# Mutations in a minibinder against EscU

The target is EscU from Escherichia coli.

Target sequence: GSHMASMSKDEVKREAKDTDGNPEIKGERRRLHSEIQSGSLANNIKKSTVIVKAPTHIAICLYYKLGETPLPLVIETGKDAKALQIIKLAELYDIPVIEDIPLARSLYKNIHKGQYITEDFFEPVAQLIRIAIDLDY

Starting binder: MEFLFEFDINAGSEEDLKELIEEMVKEIPEASPDEREKLAQELGLDLLVAIFRNVPKEKREKYAKKFMSYFEELLEEALKEEQ

A model of the two together, with the target as the first chain:
């Protein structure tokens, strides 16, 4: 992908302040993001709560653990060959895979690996995870 | 297991949300130990849906952080006091 336009030191500070209001949550967010970015694909899939897919070769891996993530977290995304690899790994680790075309497409477009879901996704992602939890039990 | 399927905050206060969370947390120690984690996760997700449905879009992230943290705090306290 393209390099993001460079930003001044002051612009980065203002943007960070506007985005994160709680320093503790900001610190946890950065630590988890770093761990997800450095982790292997297999390890990230193994810890996933649920995979949402679209037949157009999209797979999104979501992680939610009460006490660790305050919101559901996108820990992997994939398109085409990577999406197929994600699904194969999910089968290996018995991670639920649920098809939801609009949700998978919207998450892929709007939420990057290592980021928490944003407000527009609270309900559809919560409902997806609830289905996945019921399938495991 | 009973889930809170609908949440009405037209009475509309932070106190109503706290009261809802307190009621949700009371259910969890009553479940078997094997089912407690699942129930807690499900109730946390119900809270997230309630915030989505009832809180203005621009405030949803702040409310989610505040009230999910409150839920976690009360849950931790309730499980410590479970005898």

All structures and binding changes here are computed predictions, not measurements.

## Leucine 48 to phenylalanine

Changing leucine 48 to phenylalanine is predicted to weaken binding. In binder helix 2, the leucine rests against target Pro72 and Phe122. The mutant cannot be placed confidently, perhaps because the ring is too bulky.

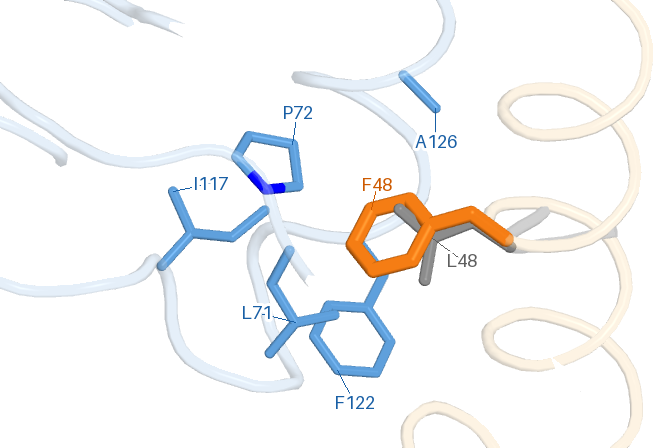
Leucine 48 to phenylalanine, overlaid on the earlier pose near target Pro72 and Phe122, with the old side chain gray, the new orange and target residues blue. Dashes in these pictures mark polar contacts in a single prediction; a bond that most other predictions lack is treated as absent in the text.

## Glutamine 41 to asparagine

Shortening glutamine 41 to asparagine in helix 2 ranks worse. The glutamine hydrogen-bonds to the backbone of target Leu66. A shorter amide may not reach, though the mutant's pose is too uncertain to tell.

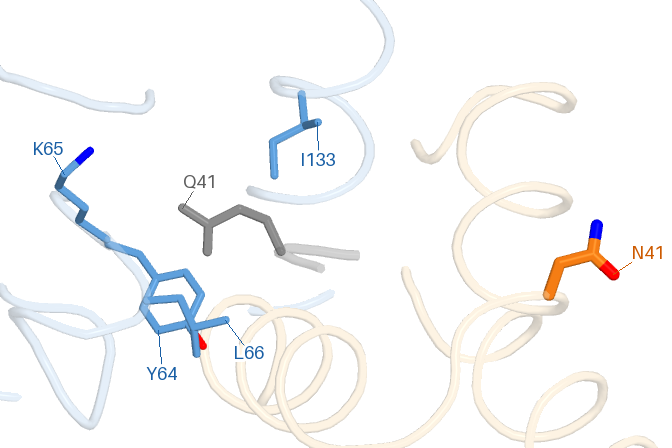
Glutamine 41 to asparagine, overlaid on the earlier pose near target Lys65 and Leu66.

## Glutamate 61 to lysine, alanine 64 to glutamate

With glutamate 61 to lysine and alanine 64 to glutamate, both in helix 3, computed binding goes down. No reliable pose emerges. Lysine should relieve repulsion from target Glu119, but the other mutation puts a charge where alanine meets the hydrophobic target Phe122. Their effects cannot be separated.

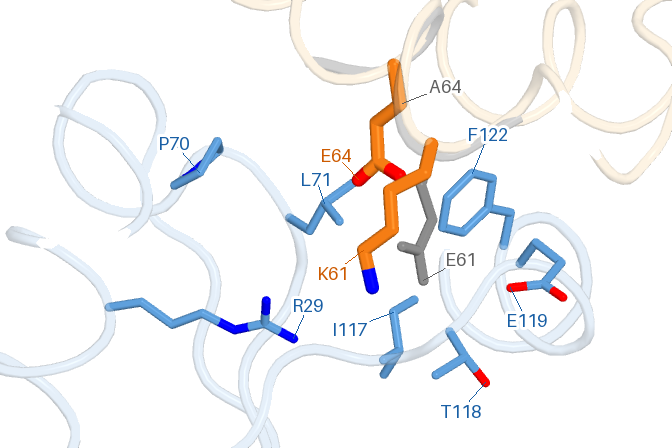
Glutamate 61 to lysine and alanine 64 to glutamate, overlaid on the earlier pose near target Glu119 and Phe122.

## Glutamate 72 to leucine

Glutamate 72 to leucine, in helix 3, ranks about the same. Leucine keeps the contact with target Leu66 and adds Gly67, but packing elsewhere against target Pro72, Phe122 and Glu123 thins, possibly cancelling the gain.

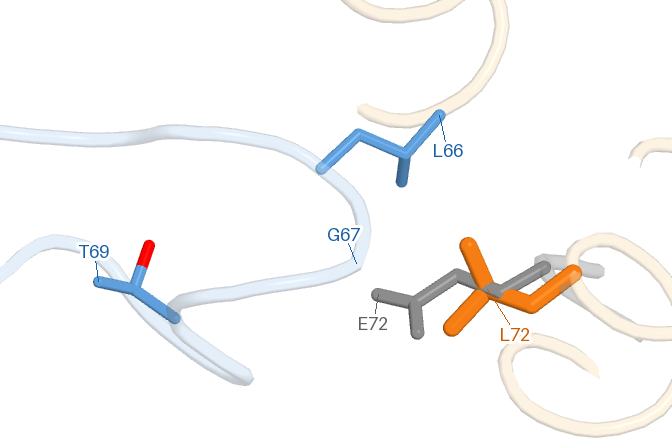
Glutamate 72 to leucine beside target Leu66 and Gly67.

## Alanine 40 to serine

The alanine 40 to serine mutant is predicted to bind worse. This helix 2 alanine only grazes target Leu66, and the mutant has no dependable pose, so the contacts leave the drop unexplained.

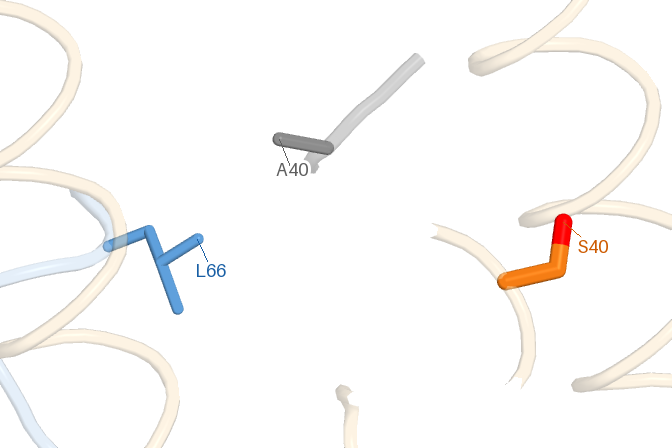
Alanine 40 to serine, overlaid on the earlier pose near target Leu66.

## Glutamate 72 to arginine

Glutamate 72 to arginine ranks better and becomes the current lead. Its contact shifts from target Leu66 to Gly67, while binder Gln41 and Met68 gain packing with target Lys65 and Tyr64, respectively. A long, positive side chain may suit this loop, which includes the acidic Glu68, although no salt bridge appears.

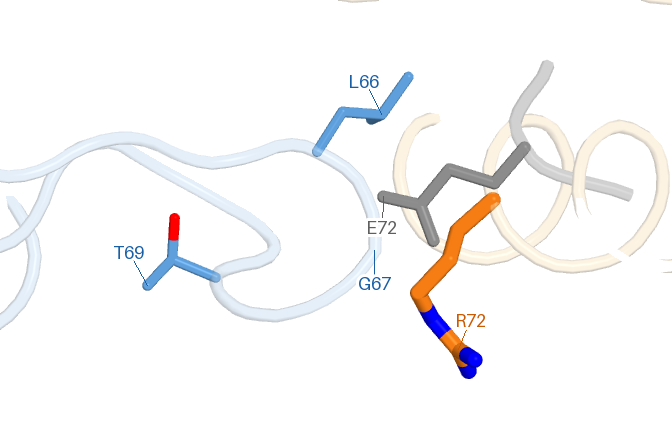
Glutamate 72 to arginine beside target Leu66 and Gly67.

## Leucine 48 to phenylalanine, with binder Arg72

In this background, leucine 48 to phenylalanine is predicted to weaken binding greatly. A convincing pose is again missing, reinforcing the inference that the space beside target Pro72 and Phe122 cannot take a ring.

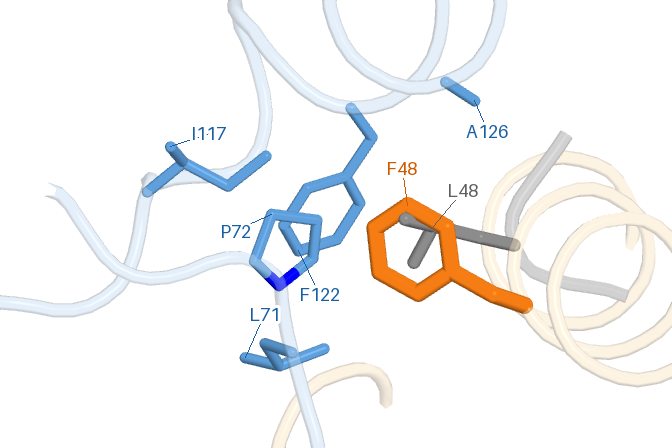
Leucine 48 to phenylalanine near target Pro72 and Phe122.

## Glutamate 37 to aspartate, phenylalanine 52 to alanine

Computed binding goes up sharply with glutamate 37 to aspartate and phenylalanine 52 to alanine, and the current lead takes both. These helix 2 mutations reduce direct contact: position 37 loses its salt bridge to target Lys65, and position 52 now only brushes target Phe122 and Glu123. Binder Arg53 gains packing with that glutamate. Removing the ring may let the helix settle better, but neither mutation is tested alone.

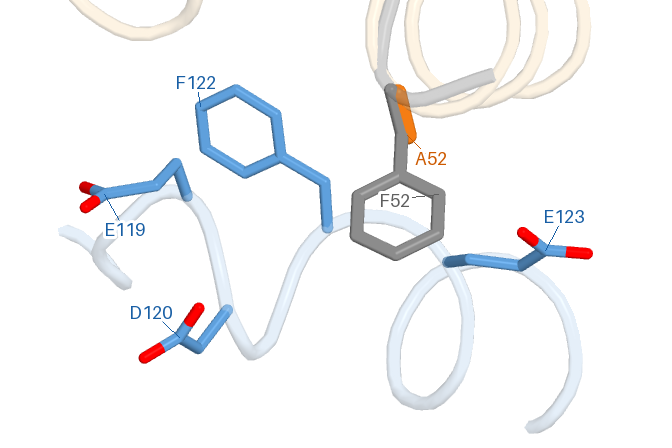
Phenylalanine 52 to alanine near target Phe122 and Glu123.

## Leucine 48 to isoleucine, glutamate 61 to glycine

Combining leucine 48 to isoleucine with glutamate 61 to glycine ranks far worse. Isoleucine adds contacts with target Tyr64 and Leu71, whereas glycine gives up packing against target Thr118 and Glu119. Both residues favor helices less than those they replace, so either could contribute.

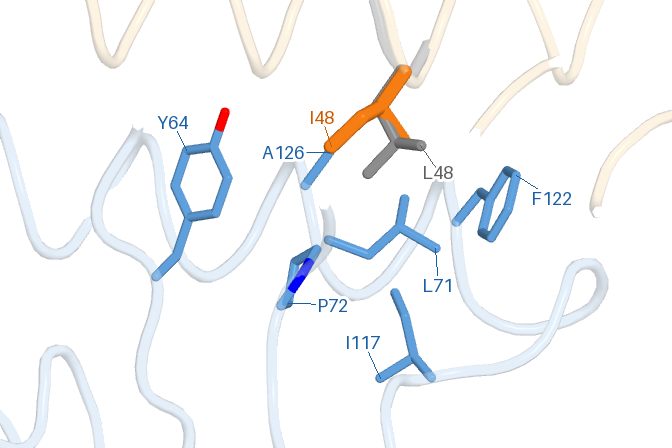
Leucine 48 to isoleucine among target Tyr64, Leu71, Pro72 and Phe122.

## Glutamate 42 to aspartate, leucine 48 to isoleucine

A mutant with glutamate 42 to aspartate and leucine 48 to isoleucine is predicted to bind worse. In helix 2, the aspartate gains a salt bridge to target Arg130 but remains near the like-charged Asp134. Isoleucine again broadens its packing, so added contacts do not guarantee a better rank. Its branched shape is a suspect in both pairs, though never isolated.

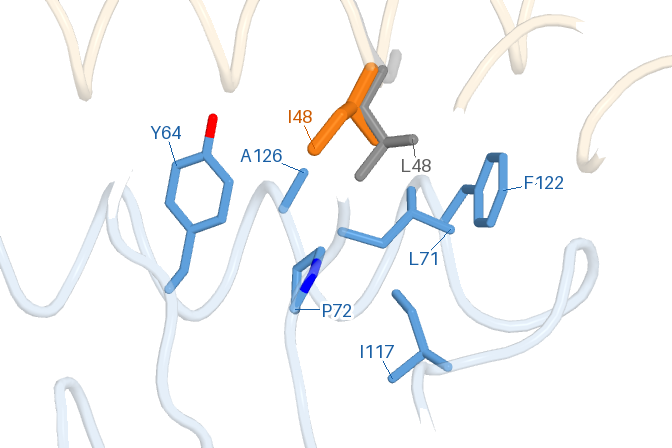
Leucine 48 to isoleucine near target Leu71, Pro72 and Phe122.

## Alanine 64 to proline, arginine 72 to lysine

Alanine 64 to proline with arginine 72 to lysine sends computed binding steeply down. Proline adds packing with target Leu71, and lysine hydrogen-bonds to the backbone of target Gly67. However, binder Lys57 loses its salt bridge to target Asp120. Proline plausibly distorts helix 3, although lysine may share responsibility.

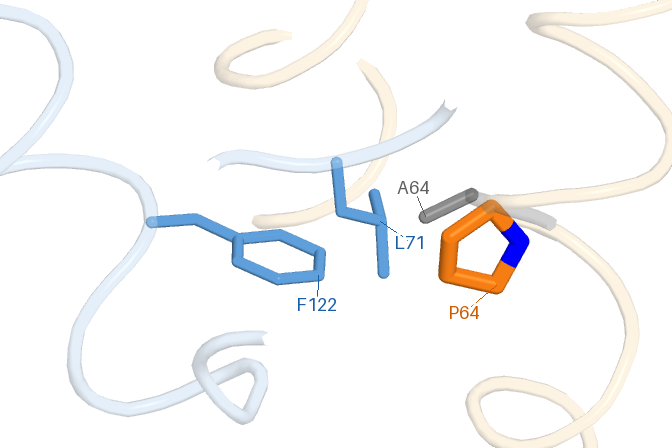
Alanine 64 to proline beside target Leu71 and Phe122.

## Aspartate 37 to proline, glutamate 42 to alanine

Aspartate 37 to proline plus glutamate 42 to alanine leaves the rank essentially unchanged. Position 37 loses its faint contact with target Lys65, while alanine removes the repulsion from target Asp134 and grazes Ile133. Either both positions are tolerant or the effects cancel. The current lead stays.

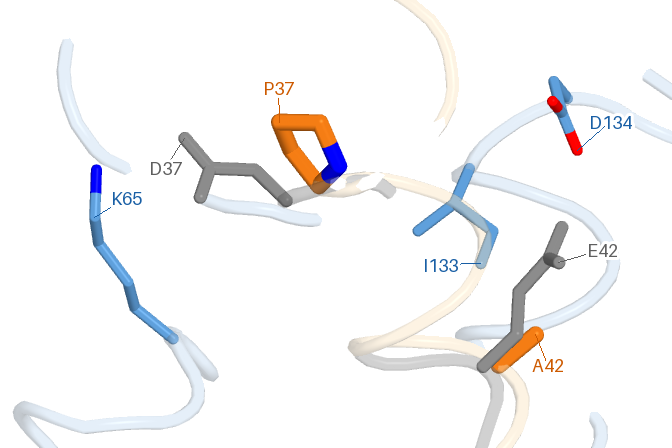
Aspartate 37 to proline and glutamate 42 to alanine near target Lys65, Ile133 and Asp134.

## Glutamate 61 to aspartate

Glutamate 61 to aspartate is predicted to strengthen binding and joins the current lead. The shorter side chain still lies against target Thr118 and Glu119, but a hydrogen bond to the Glu119 backbone replaces the close approach of like charges, probably explaining the gain. Binder Lys38 also gains a salt bridge to target Asp134.

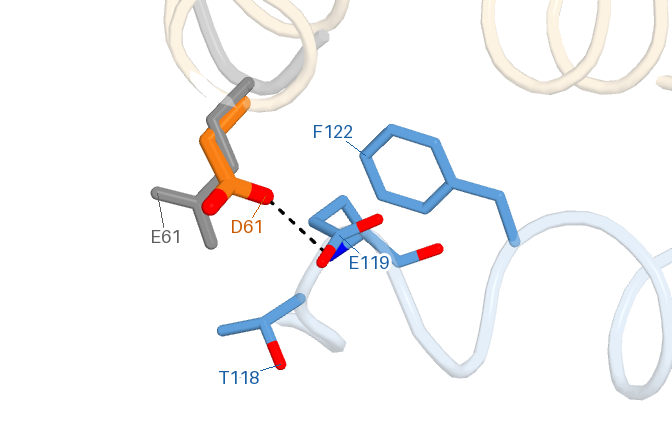
Glutamate 61 to aspartate beside target Thr118 and Glu119.

## Leucine 45 to alanine

Trimming leucine 45 to alanine ranks far worse. From helix 2, leucine spans target Tyr64, Ala126, Ile129 and Arg130, whereas alanine reaches only Ala126. Binder Gln41 also loses its hydrogen bond to target Leu66, suggesting that the leucine is a hydrophobic anchor that positions its neighbors.

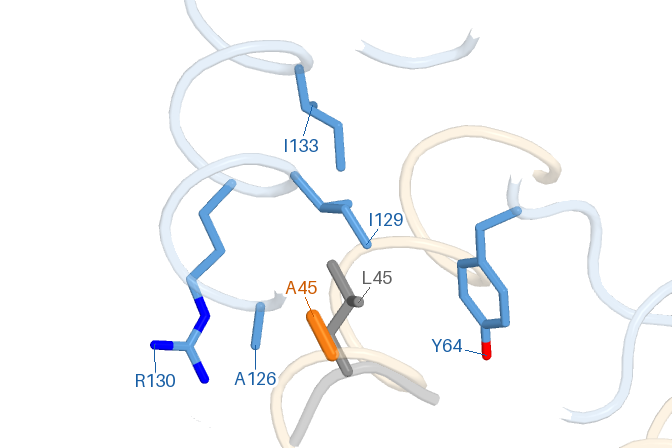
Leucine 45 to alanine among target Tyr64, Ala126, Ile129 and Arg130.

## Aspartate 61 to threonine

Computed binding holds steady with aspartate 61 to threonine, which is not kept. Threonine also hydrogen-bonds to target Glu119, although binder Lys57 and Arg60 lose their salt bridges to it. A short polar side chain seems to matter more here than negative charge.

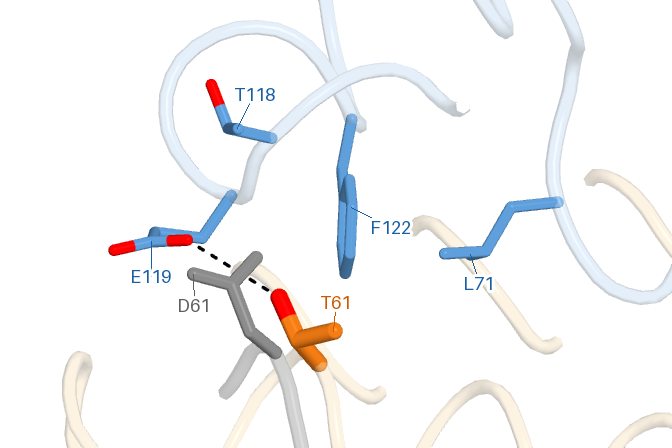
Aspartate 61 to threonine beside target Thr118 and Glu119.

## Methionine 68 to asparagine

Methionine 68 to asparagine, in helix 3, is predicted to weaken binding. Methionine lies against target Tyr64 and Pro70. Asparagine leaves Tyr64 and hydrogen-bonds to the backbone of target Gly67, while binder Gln41 loses its bond to target Leu66. The new polar contact apparently cannot replace the hydrophobic packing.

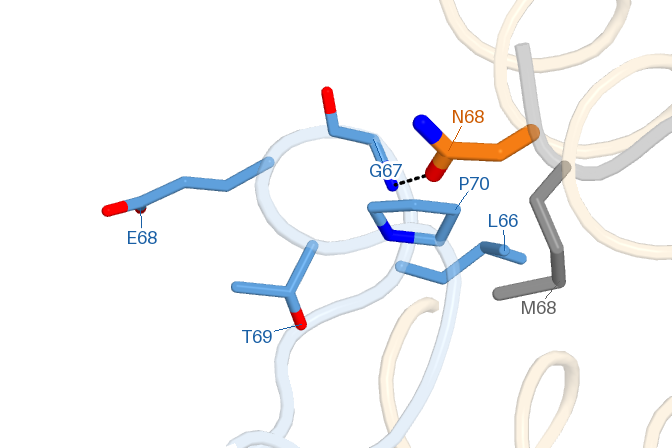
Methionine 68 to asparagine, with the old binder overlaid on the new pose, near target Gly67 and Pro70.

## Serine 69 to glutamate

The serine 69 to glutamate mutant ranks about level with the current lead and is set aside. Either residue only skims target Pro70, suggesting that this helix 3 position is peripheral.

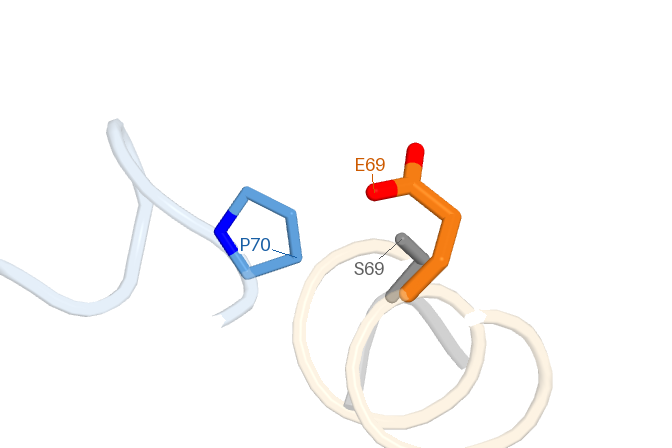
Serine 69 to glutamate near target Pro70.

## Valine 49 to isoleucine

Valine 49 to isoleucine, in helix 2, barely changes predicted binding and is not adopted. Isoleucine extends the packing from target Glu123 to Ala126, but binder Glu42 loses a backbone hydrogen bond with target Arg130, perhaps offsetting the gain.

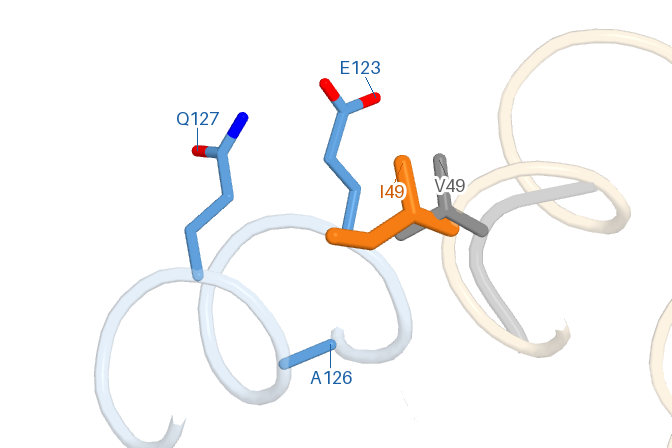
Valine 49 to isoleucine near target Glu123 and Ala126.

## The resulting design

The best design carries glutamate 37 to aspartate, phenylalanine 52 to alanine, glutamate 61 to aspartate and glutamate 72 to arginine. It ranks far better than the start, with a confidently predicted interface.

Final binder: MEFLFEFDINAGSEEDLKELIEEMVKEIPEASPDERDKLAQELGLDLLVAIARNVPKEKRDKYAKKFMSYFRELLEEALKEEQ

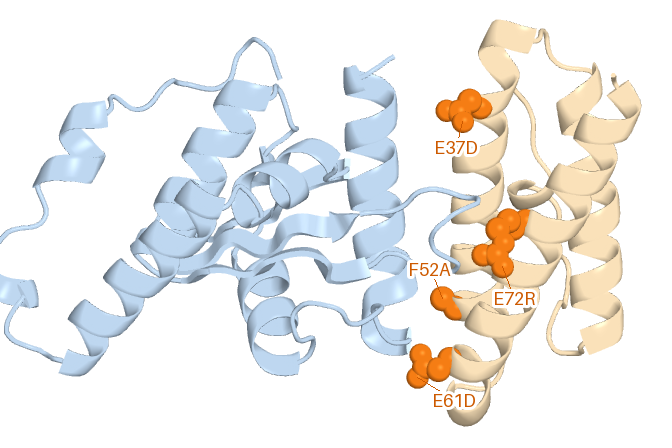
The final complex, with the target pale blue, the binder pale orange and the mutated side chains as orange spheres.

## What EscU wants from a binder

The predictions favor a closely fitted hydrophobic center: binder Leu45 against target Tyr64, Ala126 and Ile129, Leu48 against target Pro72 and Phe122, and Met68 against target Tyr64 and Pro70. Small residues at binder positions 52 and 64 appear to suit target Phe122, though that evidence comes from paired mutations.

Around this center, they favor binder Gln41 reaching the target's Leu66 backbone, arginine at 72 beside target Gly67, and a short polar residue at 61 bonding to target Glu119. The modelled salt bridges, not tested directly, join binder Lys38 to target Asp134, Asp46 to Arg130, Arg53 to Glu123, and Lys57 and Arg60 to Glu119.

The predictions argue against a ring at binder position 48, shortening 41 or 45, and asparagine at 68 or serine at 40. Less certainly, they disfavor isoleucine at 48, glycine at 61, and proline or a negative charge at 64.